# Supplementary Note: Sequential substitutions in a nanobody against a CooT family nickel-binding protein

The target is a CooT family nickel-binding protein from Desulfurococcaceae; the sequence shown may be one domain of it.

Target sequence: MCVVRVAVRGRDNYWRYTLYLWLLEVKSVLEHELGEPLEIAVLDGDSEYPELIVEGKVVGEGIPGEEGYLIEILKKALLRIRSSEKAE

Starting nanobody, numbered sequentially along the chain: QVQLVESGGGLVQAGDSLRLSCAASGLGDRVINQGWFRQAPGREREFVASIFLTPGKTYGTDSVKGRFAISRDNAKNTMYLQMNSLKPEDTAVYYCAAFQIGRGARLGRYWGQGTQVTVSS

Modelled complex:
Amino acid sequence: MCVVRVAVRGRDNYWRYTLYLWLLEVKSVLEHELGEPLEIAVLDGDSEYPELIVEGKVVGEGIPGEEGYLIEILKKALLRIRSSEKAE
Amino acid sequence: QVQLVESGGGLVQAGDSLRLSCAASGLGDRVINQGWFRQAPGREREFVASIFLTPGKTYGTDSVKGRFAISRDNAKNTMYLQMNSLKPEDTAVYYCAAFQIGRGARLGRYWGQGTQVTVSS
């Protein structure tokens, strides 16, 4: 069983901590929908607005605007990444 | 219905202090944070300070560090912003905000109507 790796990277501020806590809340929902465990990490960086990282790739910046949008961003990003790896 | 009601704004002189209050009602049990944003005429709304309920961590934007302090009275469901050493550049409408997790792990964002703070030079 593969572990899905998600991270938030940025300065230690309001924005990074908000996105991190939101990720923790989506964790169980997303694990259930994917059937795979998630690992969430916080990484230091220089950006004021956090970068959302899935499997080592930056997939977004800032706090997503729409309700439920974070789950969709993560699912789409993972599918795109896995599709490109599978082509090898 | 979530309602956030600000109070405590006013007209003051540079160097003065004010304390803003935000009374909240209708919030659920998964509040991530509460905080203050402000908007000056012709500018976009900007973050000022926030408090995260678990573990009670606070943040403030650089321009207010050392001057503004955020706190919360959990029993009254009221958040406060103590503003000291006020400057004309702090002139703005101050908005109370609350972010909470709703159904489906969605992020709900709620705003008060705002309270005017005017700092004359």

Every structure and every binding outcome described here is a computer prediction; none has been measured.

1. The first design combines Arg30His, Asn33Asp and Phe99Thr. In the starting nanobody, Arg30 (CDR1) only grazes target Glu25, Asn33 (CDR1) hydrogen-bonds to target Thr18, and Phe99 (CDR3) lightly touches target Tyr14 and Thr18. The Arg30His + Asn33Asp + Phe99Thr variant is predicted to bind the target more tightly than the starting nanobody, and all three substitutions are carried forward. Asp33 and Thr99 now hydrogen-bond to Tyr14, as does the binder's unchanged Arg109, while His30 finds no lasting partner. Polar groups around the tyrosine hydroxyl probably help, though the three changes cannot be separated.

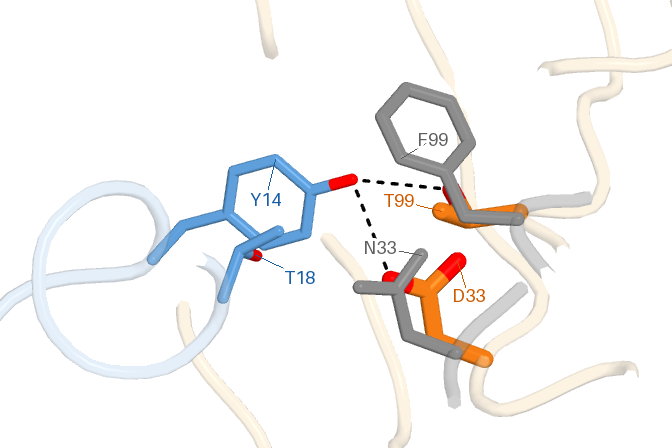
Close-up of Asn33Asp and Phe99Thr with target residues Tyr14 and Thr18; the old side chains are gray, the new ones orange and the target's residues blue. The close-ups each come from a single predicted structure, whose polar contacts are dashed; the discussion ignores those that don't recur across predictions.

2. The second design applies Ile32Leu, Arg106Gly and Arg109Tyr. Ile32 (CDR1) packs against target Leu21; in CDR3, Arg106 hydrogen-bonds to and packs on target Tyr69, and Arg109 does the same with target Tyr14. The Ile32Leu + Arg106Gly + Arg109Tyr form is modelled to grip the target less tightly, so the running best stands. Leu32 keeps Leu21, but Gly106 and Tyr109 make only glancing contacts. The likely cost is the loss of two arginine side chains that each held a target tyrosine.

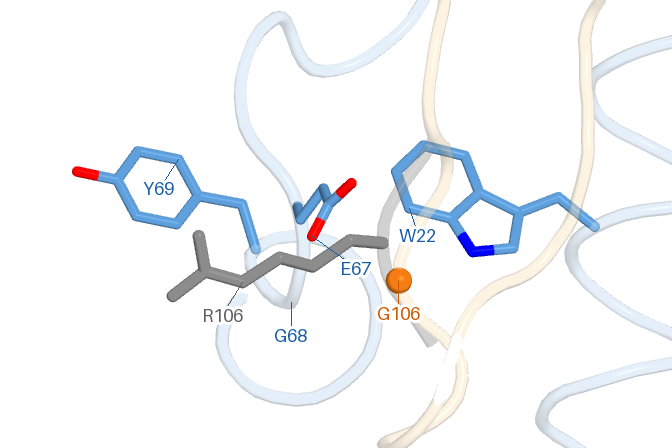
Close-up of Arg106Gly with target residues Trp22, Glu67, Gly68 and Tyr69.

3. The third design carries one substitution, Gly108Arg, in CDR3, where Gly108 has no steady contact with the target. Gly108Arg: a worse binder, by prediction, and it is set aside. Arg108 merely brushes target Glu67. Meanwhile Asp33 no longer packs on Tyr14, Ala105 leaves target Ile71, and Arg106 gives up its hydrogen bond to Tyr69. The new charge seems to gain too little to offset these losses.

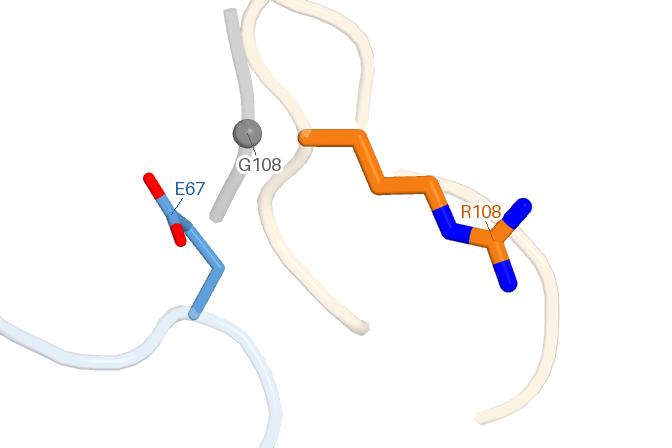
Close-up of Gly108Arg with target residue Glu67.

4. The fourth design joins Asp33Asn, Gly104Arg, Leu107Ala and Arg109Tyr. Asp33 and Arg109 both hydrogen-bond to and pack on target Tyr14; Gly104 grazes target Tyr69; Leu107 packs on target Thr18 and Trp22. With Asp33Asn + Gly104Arg + Leu107Ala + Arg109Tyr applied, binding to the target is presumably much reduced, and the running best is unchanged. Arg104 forms a salt bridge with target Glu33, and Asn33 hydrogen-bonds to Thr18. Against that, Ala107 keeps only Trp22, Tyr109 has just light contacts, and the backbone hydrogen bond from Ala105 to Trp22 disappears. The gained salt bridge apparently does not compensate.

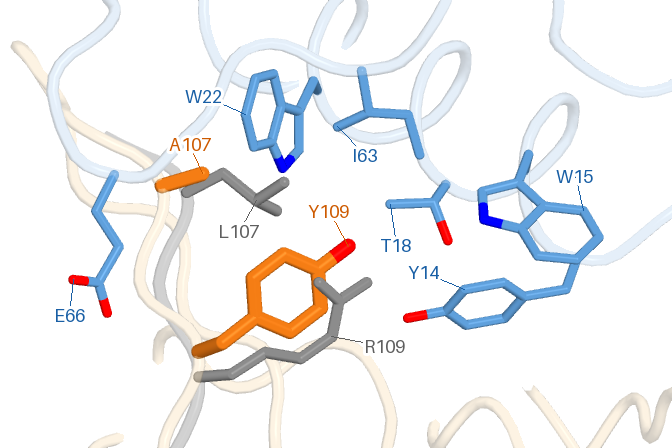
Close-up of Leu107Ala and Arg109Tyr with target residues Tyr14, Trp15, Thr18, Trp22, Ile63 and Glu66.

5. The fifth design tests Asp33Glu alone, at the CDR1 residue that hydrogen-bonds to and packs on target Tyr14. Once Asp33Glu is made, the interaction with the target is predicted to be badly undermined, and Asp33 is retained. The model offers no trustworthy placement for Glu33. Since the charge is the same, the longer side chain is the likely problem.

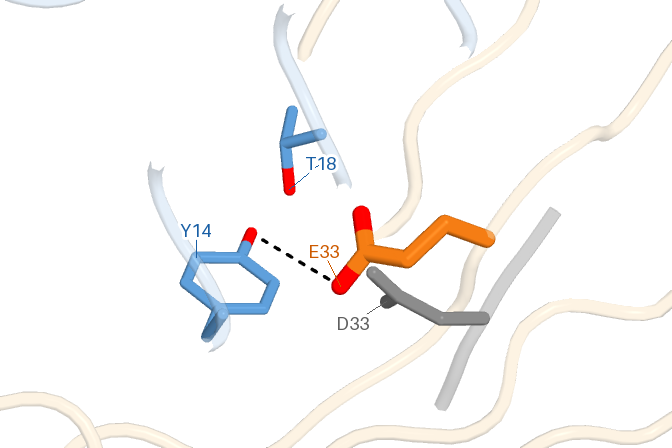
Close-up of Asp33Glu with target residues Tyr14 and Thr18.

6. The sixth design sets Asp33Glu beside Ser50Met, Ile101Val and Arg106Val. Asp33 holds target Tyr14 by hydrogen bond and packing, Ser50 (CDR2) packs on the same tyrosine, Ile101 (CDR3) packs on target Leu21, Trp22 and Glu25, and Arg106 hydrogen-bonds to and packs on target Tyr69. Now, when it comes to Asp33Glu + Ser50Met + Ile101Val + Arg106Val, predicted binding to the target gets much worse, and none of the four is kept. Met50 still packs on Tyr14, but Glu33 only skims the surface, Val101 retains Glu25 alone, and Val106 has no steady partner. Shorter, nonpolar side chains at 101 and 106 probably reach less of the target, though the shares of blame are unknown.

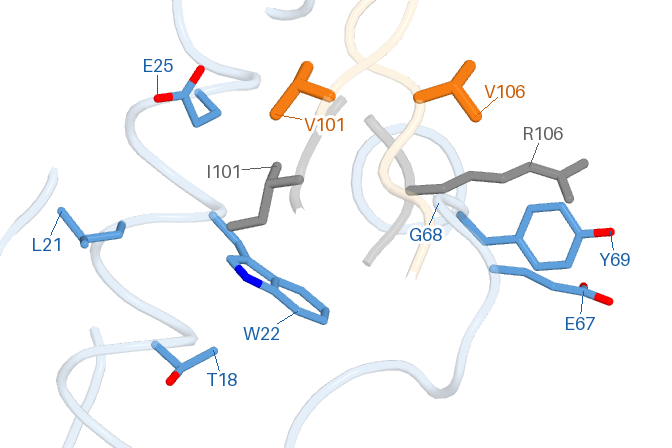
Close-up of Ile101Val and Arg106Val with target residues Thr18, Leu21, Trp22, Glu25, Glu67, Gly68 and Tyr69.

7. The seventh design brings together Asp33Phe, Tyr59Leu, Ala105Phe and Arg109Val. Asp33 and Arg109 both hydrogen-bond to target Tyr14; Tyr59 (CDR2) hydrogen-bonds to target Asp12 and packs on Asp12, Asn13, Tyr14 and Tyr17; Ala105 gives a backbone hydrogen bond to target Trp22 and packs on Val26 and Ile71. The Asp33Phe + Tyr59Leu + Ala105Phe + Arg109Val variant is predicted to bind the target far less tightly than the running best, which therefore stays. None of the new side chains can be placed reliably. Three polar side chains have become nonpolar, a plausible cause, but the contacts cannot single one out.

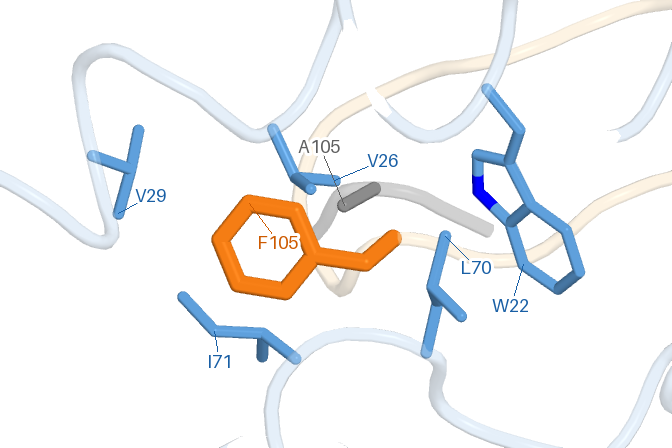
Close-up of Ala105Phe with target residues Trp22, Val26, Val29, Leu70 and Ile71.

8. The eighth design includes Ile32Leu, Thr54Leu, Arg103Glu and Gly104Arg. Ile32 packs on target Leu21, Thr54 (CDR2) and Arg103 (CDR3) have no steady contact, and Gly104 grazes target Tyr69. The Ile32Leu + Thr54Leu + Arg103Glu + Gly104Arg form is modelled to grip the target more tightly, and all four substitutions join the running best. Arg104 forms salt bridges with target Glu33 and Glu72 and packs on Ile71, despite the like charge of nearby Lys75. Leu32 and Leu54 touch the target only lightly, and Glu103 not steadily at all. The new charge pairing is a likely contributor, not a proven sole cause.

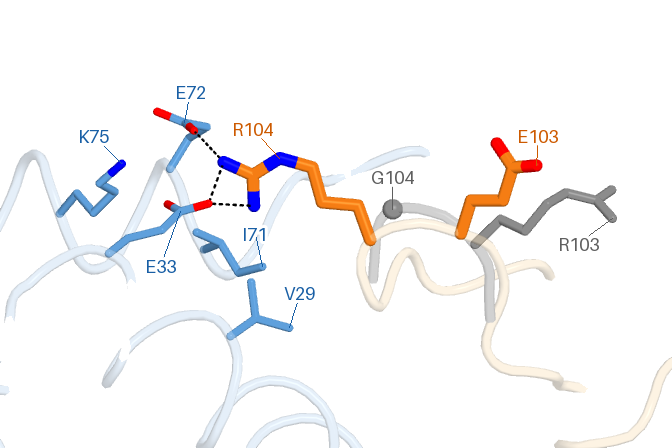
Close-up of Gly104Arg and Arg103Glu with target residues Val29, Glu33, Ile71, Glu72 and Lys75.

9. The ninth design changes three CDR3 residues: Thr99Ser, Ile101Arg and Arg106Leu. Thr99 grazes target Tyr14, Ile101 packs on target Trp22 and Glu25, and Arg106 packs on target Tyr69. Thr99Ser + Ile101Arg + Arg106Leu: a much worse binder, by prediction, and the running best holds. Arg101 does form a salt bridge with Glu25, but its packing on Trp22 is gone, Leu106 only skims Gly68, and Ala105 loses its backbone hydrogen bond to Trp22. One new charge pair probably cannot repay the lost contacts with the two aromatic residues.

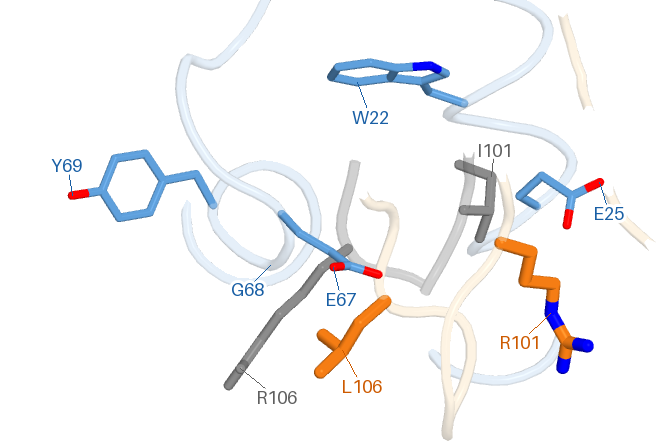
Close-up of Arg106Leu and Ile101Arg with target residues Trp22, Glu25, Glu67, Gly68 and Tyr69.

10. The tenth design applies Asp33Thr, Ser50Phe, Leu54Val and Leu107Phe. Asp33 hydrogen-bonds to and packs on target Tyr14, Ser50 packs on Tyr14, Leu54 lightly touches target Tyr17, and Leu107 packs on target Trp22. With Asp33Thr + Ser50Phe + Leu54Val + Leu107Phe applied, binding to the target is presumably much reduced, and all four are dropped. No new side chain has a dependable position. The added bulk at 50 and 107 may be hard to accommodate, but nothing isolates it.

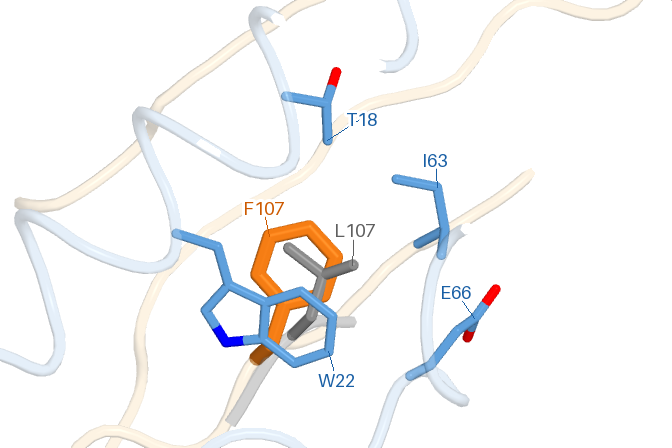
Close-up of Leu107Phe with target residues Thr18, Trp22, Ile63 and Glu66.

11. The eleventh design makes Gly108Arg again, now in a binder that carries the four substitutions of design 8. Gly108 has no steady contact here either. Once Gly108Arg is made, the interaction with the target is predicted to be strengthened, and Arg108 is carried forward. It now packs on target Glu67 and forms a salt bridge with it, where in design 3 it only brushed that residue. Opposite charges explain the pairing; why it settles only in this background is not clear from the contacts.

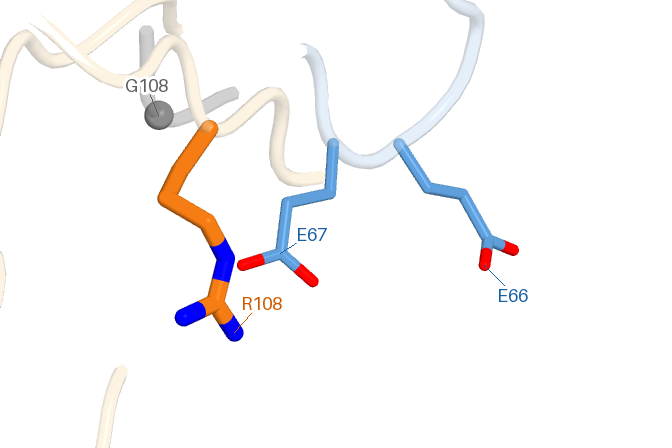
Close-up of Gly108Arg with target residues Glu66 and Glu67.

12. The twelfth design combines Asp33Arg, Ile101Lys and Arg108Tyr. Asp33 hydrogen-bonds to and packs on target Tyr14, Ile101 packs on target Trp22 and Glu25, and Arg108 pairs with target Glu67. Now, when it comes to Asp33Arg + Ile101Lys + Arg108Tyr, predicted binding to the target gets much worse, and the running best remains. All three new side chains lack a credible placement. The charge reversal at 33 and the lost charge at 108 are both plausible causes.

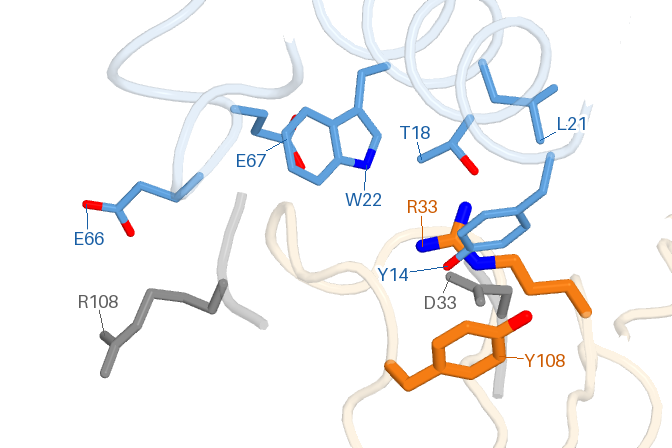
Close-up of Asp33Arg and Arg108Tyr with target residues Tyr14, Thr18, Leu21, Trp22, Glu66 and Glu67.

13. The thirteenth design consists of His30Asn, Phe52Trp, Leu107Ser and Arg108Lys. His30 now hydrogen-bonds to and packs on target Glu25; Phe52 (CDR2) packs on target Tyr14, Tyr17, Thr18 and Leu21; Leu107 packs on target Trp22 and shares a backbone-to-backbone hydrogen bond with Gly68; Arg108 forms its salt bridge with Glu67. The His30Asn + Phe52Trp + Leu107Ser + Arg108Lys variant is predicted to bind the target far less tightly than the running best, so nothing is adopted. The model places none of the replacements with confidence. Larger Trp52 and polar Ser107 may suit their greasy surroundings poorly, but the effects stay entangled.

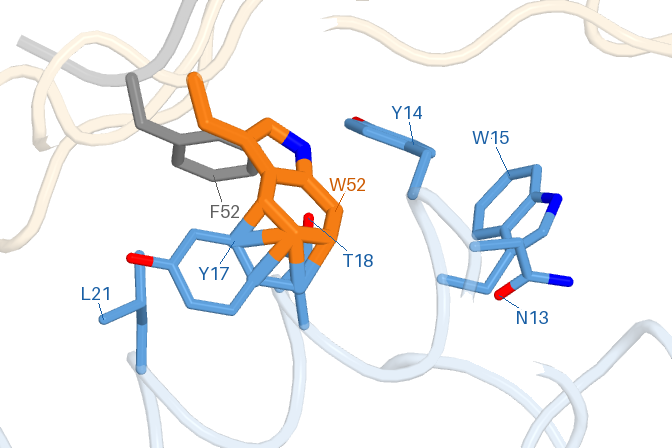
Close-up of Phe52Trp with target residues Asn13, Tyr14, Trp15, Tyr17, Thr18 and Leu21.

14. The fourteenth design isolates Arg104Ile. Arg104 forms salt bridges with target Glu33 and Glu72 and packs on Ile71, with Lys75 close by. The Arg104Ile form is modelled to grip the target less tightly, and Arg104 stays. Ile104 only grazes Ile71, and His30 no longer packs on Glu25. An uncharged side chain cannot pair with the two glutamates, which probably accounts for much of the loss.

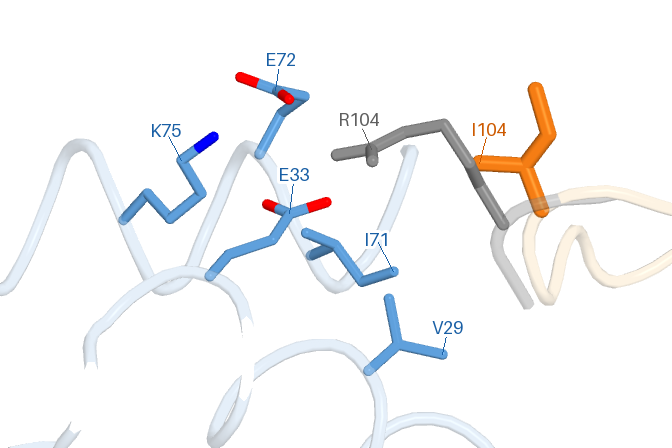
Close-up of Arg104Ile with target residues Val29, Glu33, Ile71, Glu72 and Lys75.

15. The fifteenth design is Asp33Pro alone, again at the residue that hydrogen-bonds to and packs on target Tyr14. Asp33Pro: a much worse binder, by prediction, and Asp33 is kept. Pro33 has no reliable pose. Its side chain cannot hydrogen-bond to the tyrosine, the simplest likely reason.

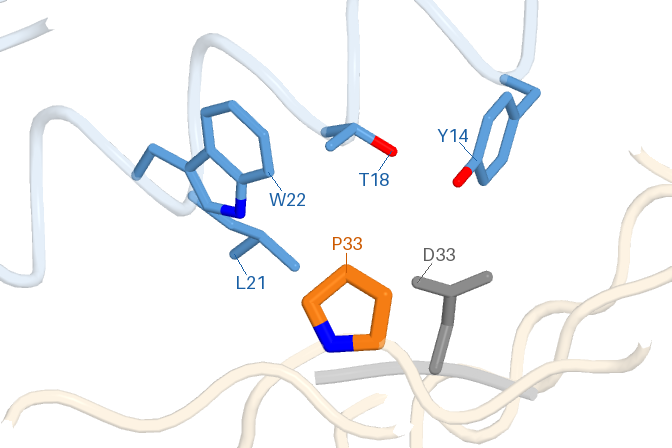
Close-up of Asp33Pro with target residues Tyr14, Thr18, Leu21 and Trp22.

16. The sixteenth design joins Leu32Phe, Asp33Asn and Arg109Tyr. Leu32 lightly touches target Leu21 and Glu25; Asp33 hydrogen-bonds to and packs on target Tyr14; Arg109 also hydrogen-bonds to Tyr14, packs on Gly65 and Glu66, and shares a backbone-to-backbone hydrogen bond with Glu66. With Leu32Phe + Asp33Asn + Arg109Tyr applied, binding to the target is presumably much reduced, and the running best is unaltered. Phe32 packs on Leu21 and Trp22, and Tyr109 keeps its bond to Tyr14. However, Asn33 has only slight contacts, and Tyr109 loses its hold on Gly65 and Glu66. Extra aromatic packing at 32 evidently does not offset the rest.

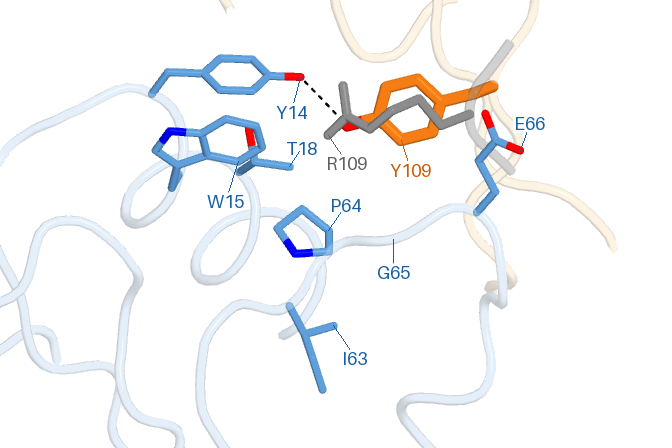
Close-up of Arg109Tyr with target residues Tyr14, Trp15, Thr18, Ile63, Pro64, Gly65 and Glu66.

17. The seventeenth design applies His30Arg, Arg106Gly, Leu107Ala and Arg109Tyr. His30 hydrogen-bonds to and packs on target Glu25, Arg106 packs on target Tyr69, Leu107 packs on target Trp22 and bonds through its backbone to Gly68, and Arg109 contacts Tyr14, Gly65 and Glu66 as before. Once His30Arg + Arg106Gly + Leu107Ala + Arg109Tyr is made, the interaction with the target is predicted to be badly undermined, and none is retained. Arg30 gains a salt bridge with Glu25, and Tyr109 still packs on Gly65 and Glu66, but it no longer bonds to Tyr14. Gly106 makes only slight contacts, and Ala107 loses the link to Gly68. Smaller side chains at 106 and 107 probably leave contacts unfilled.

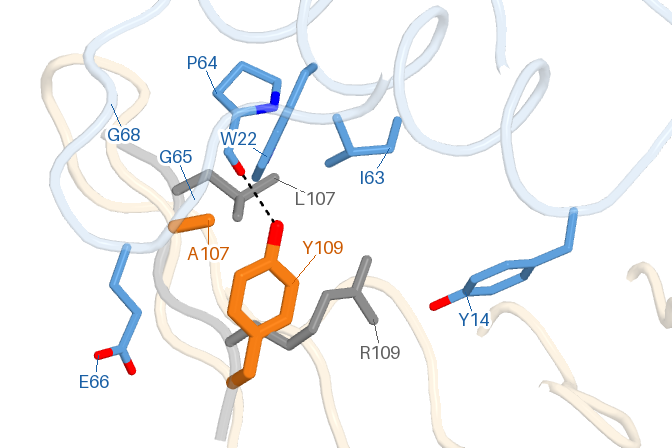
Close-up of Arg109Tyr and Leu107Ala with target residues Tyr14, Trp22, Ile63, Pro64, Gly65, Glu66 and Gly68.

The overall best is design 11, predicted to bind far better than the starting nanobody. It carries Arg30His, Ile32Leu, Asn33Asp, Thr54Leu, Phe99Thr, Arg103Glu, Gly104Arg and Gly108Arg.

Final sequence: QVQLVESGGGLVQAGDSLRLSCAASGLGDHVLDQGWFRQAPGREREFVASIFLLPGKTYGTDSVKGRFAISRDNAKNTMYLQMNSLKPEDTAVYYCAATQIGERARLRRYWGQGTQVTVSS

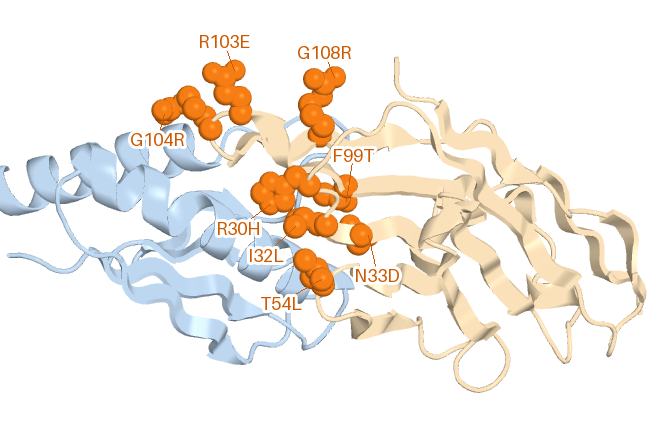
The whole final complex, with the target pale blue, the binder pale orange and the side chains that differ from the start as orange spheres.

What this target wants from a binder, as far as the predictions go, is an aromatic and nonpolar core ringed by well-matched charges. At position 33 they favor a short acid facing target Tyr14: glutamate and proline each fail alone, and every other replacement of Asp33 fails in company. At 104 they favor arginine, facing Glu33 and Glu72; isoleucine is worse by itself. At 108 arginine can pair with Glu67, but its benefit depends on the background. Arginine also looks preferable at 109, near Tyr14 and Glu66, and at 106, beside Tyr69, although the replacements there were tested only in groups. The same doubt applies to the nonpolar residues Ile101 and Leu107, which pack on Trp22, and to Phe52 and Tyr59, which cover the Tyr14 and Tyr17 surface. The predictions advise against lengthening or removing the acid at 33 and against trading the arginine at 104 for a nonpolar side chain. They also caution against counting on one new salt bridge to repay lost packing elsewhere.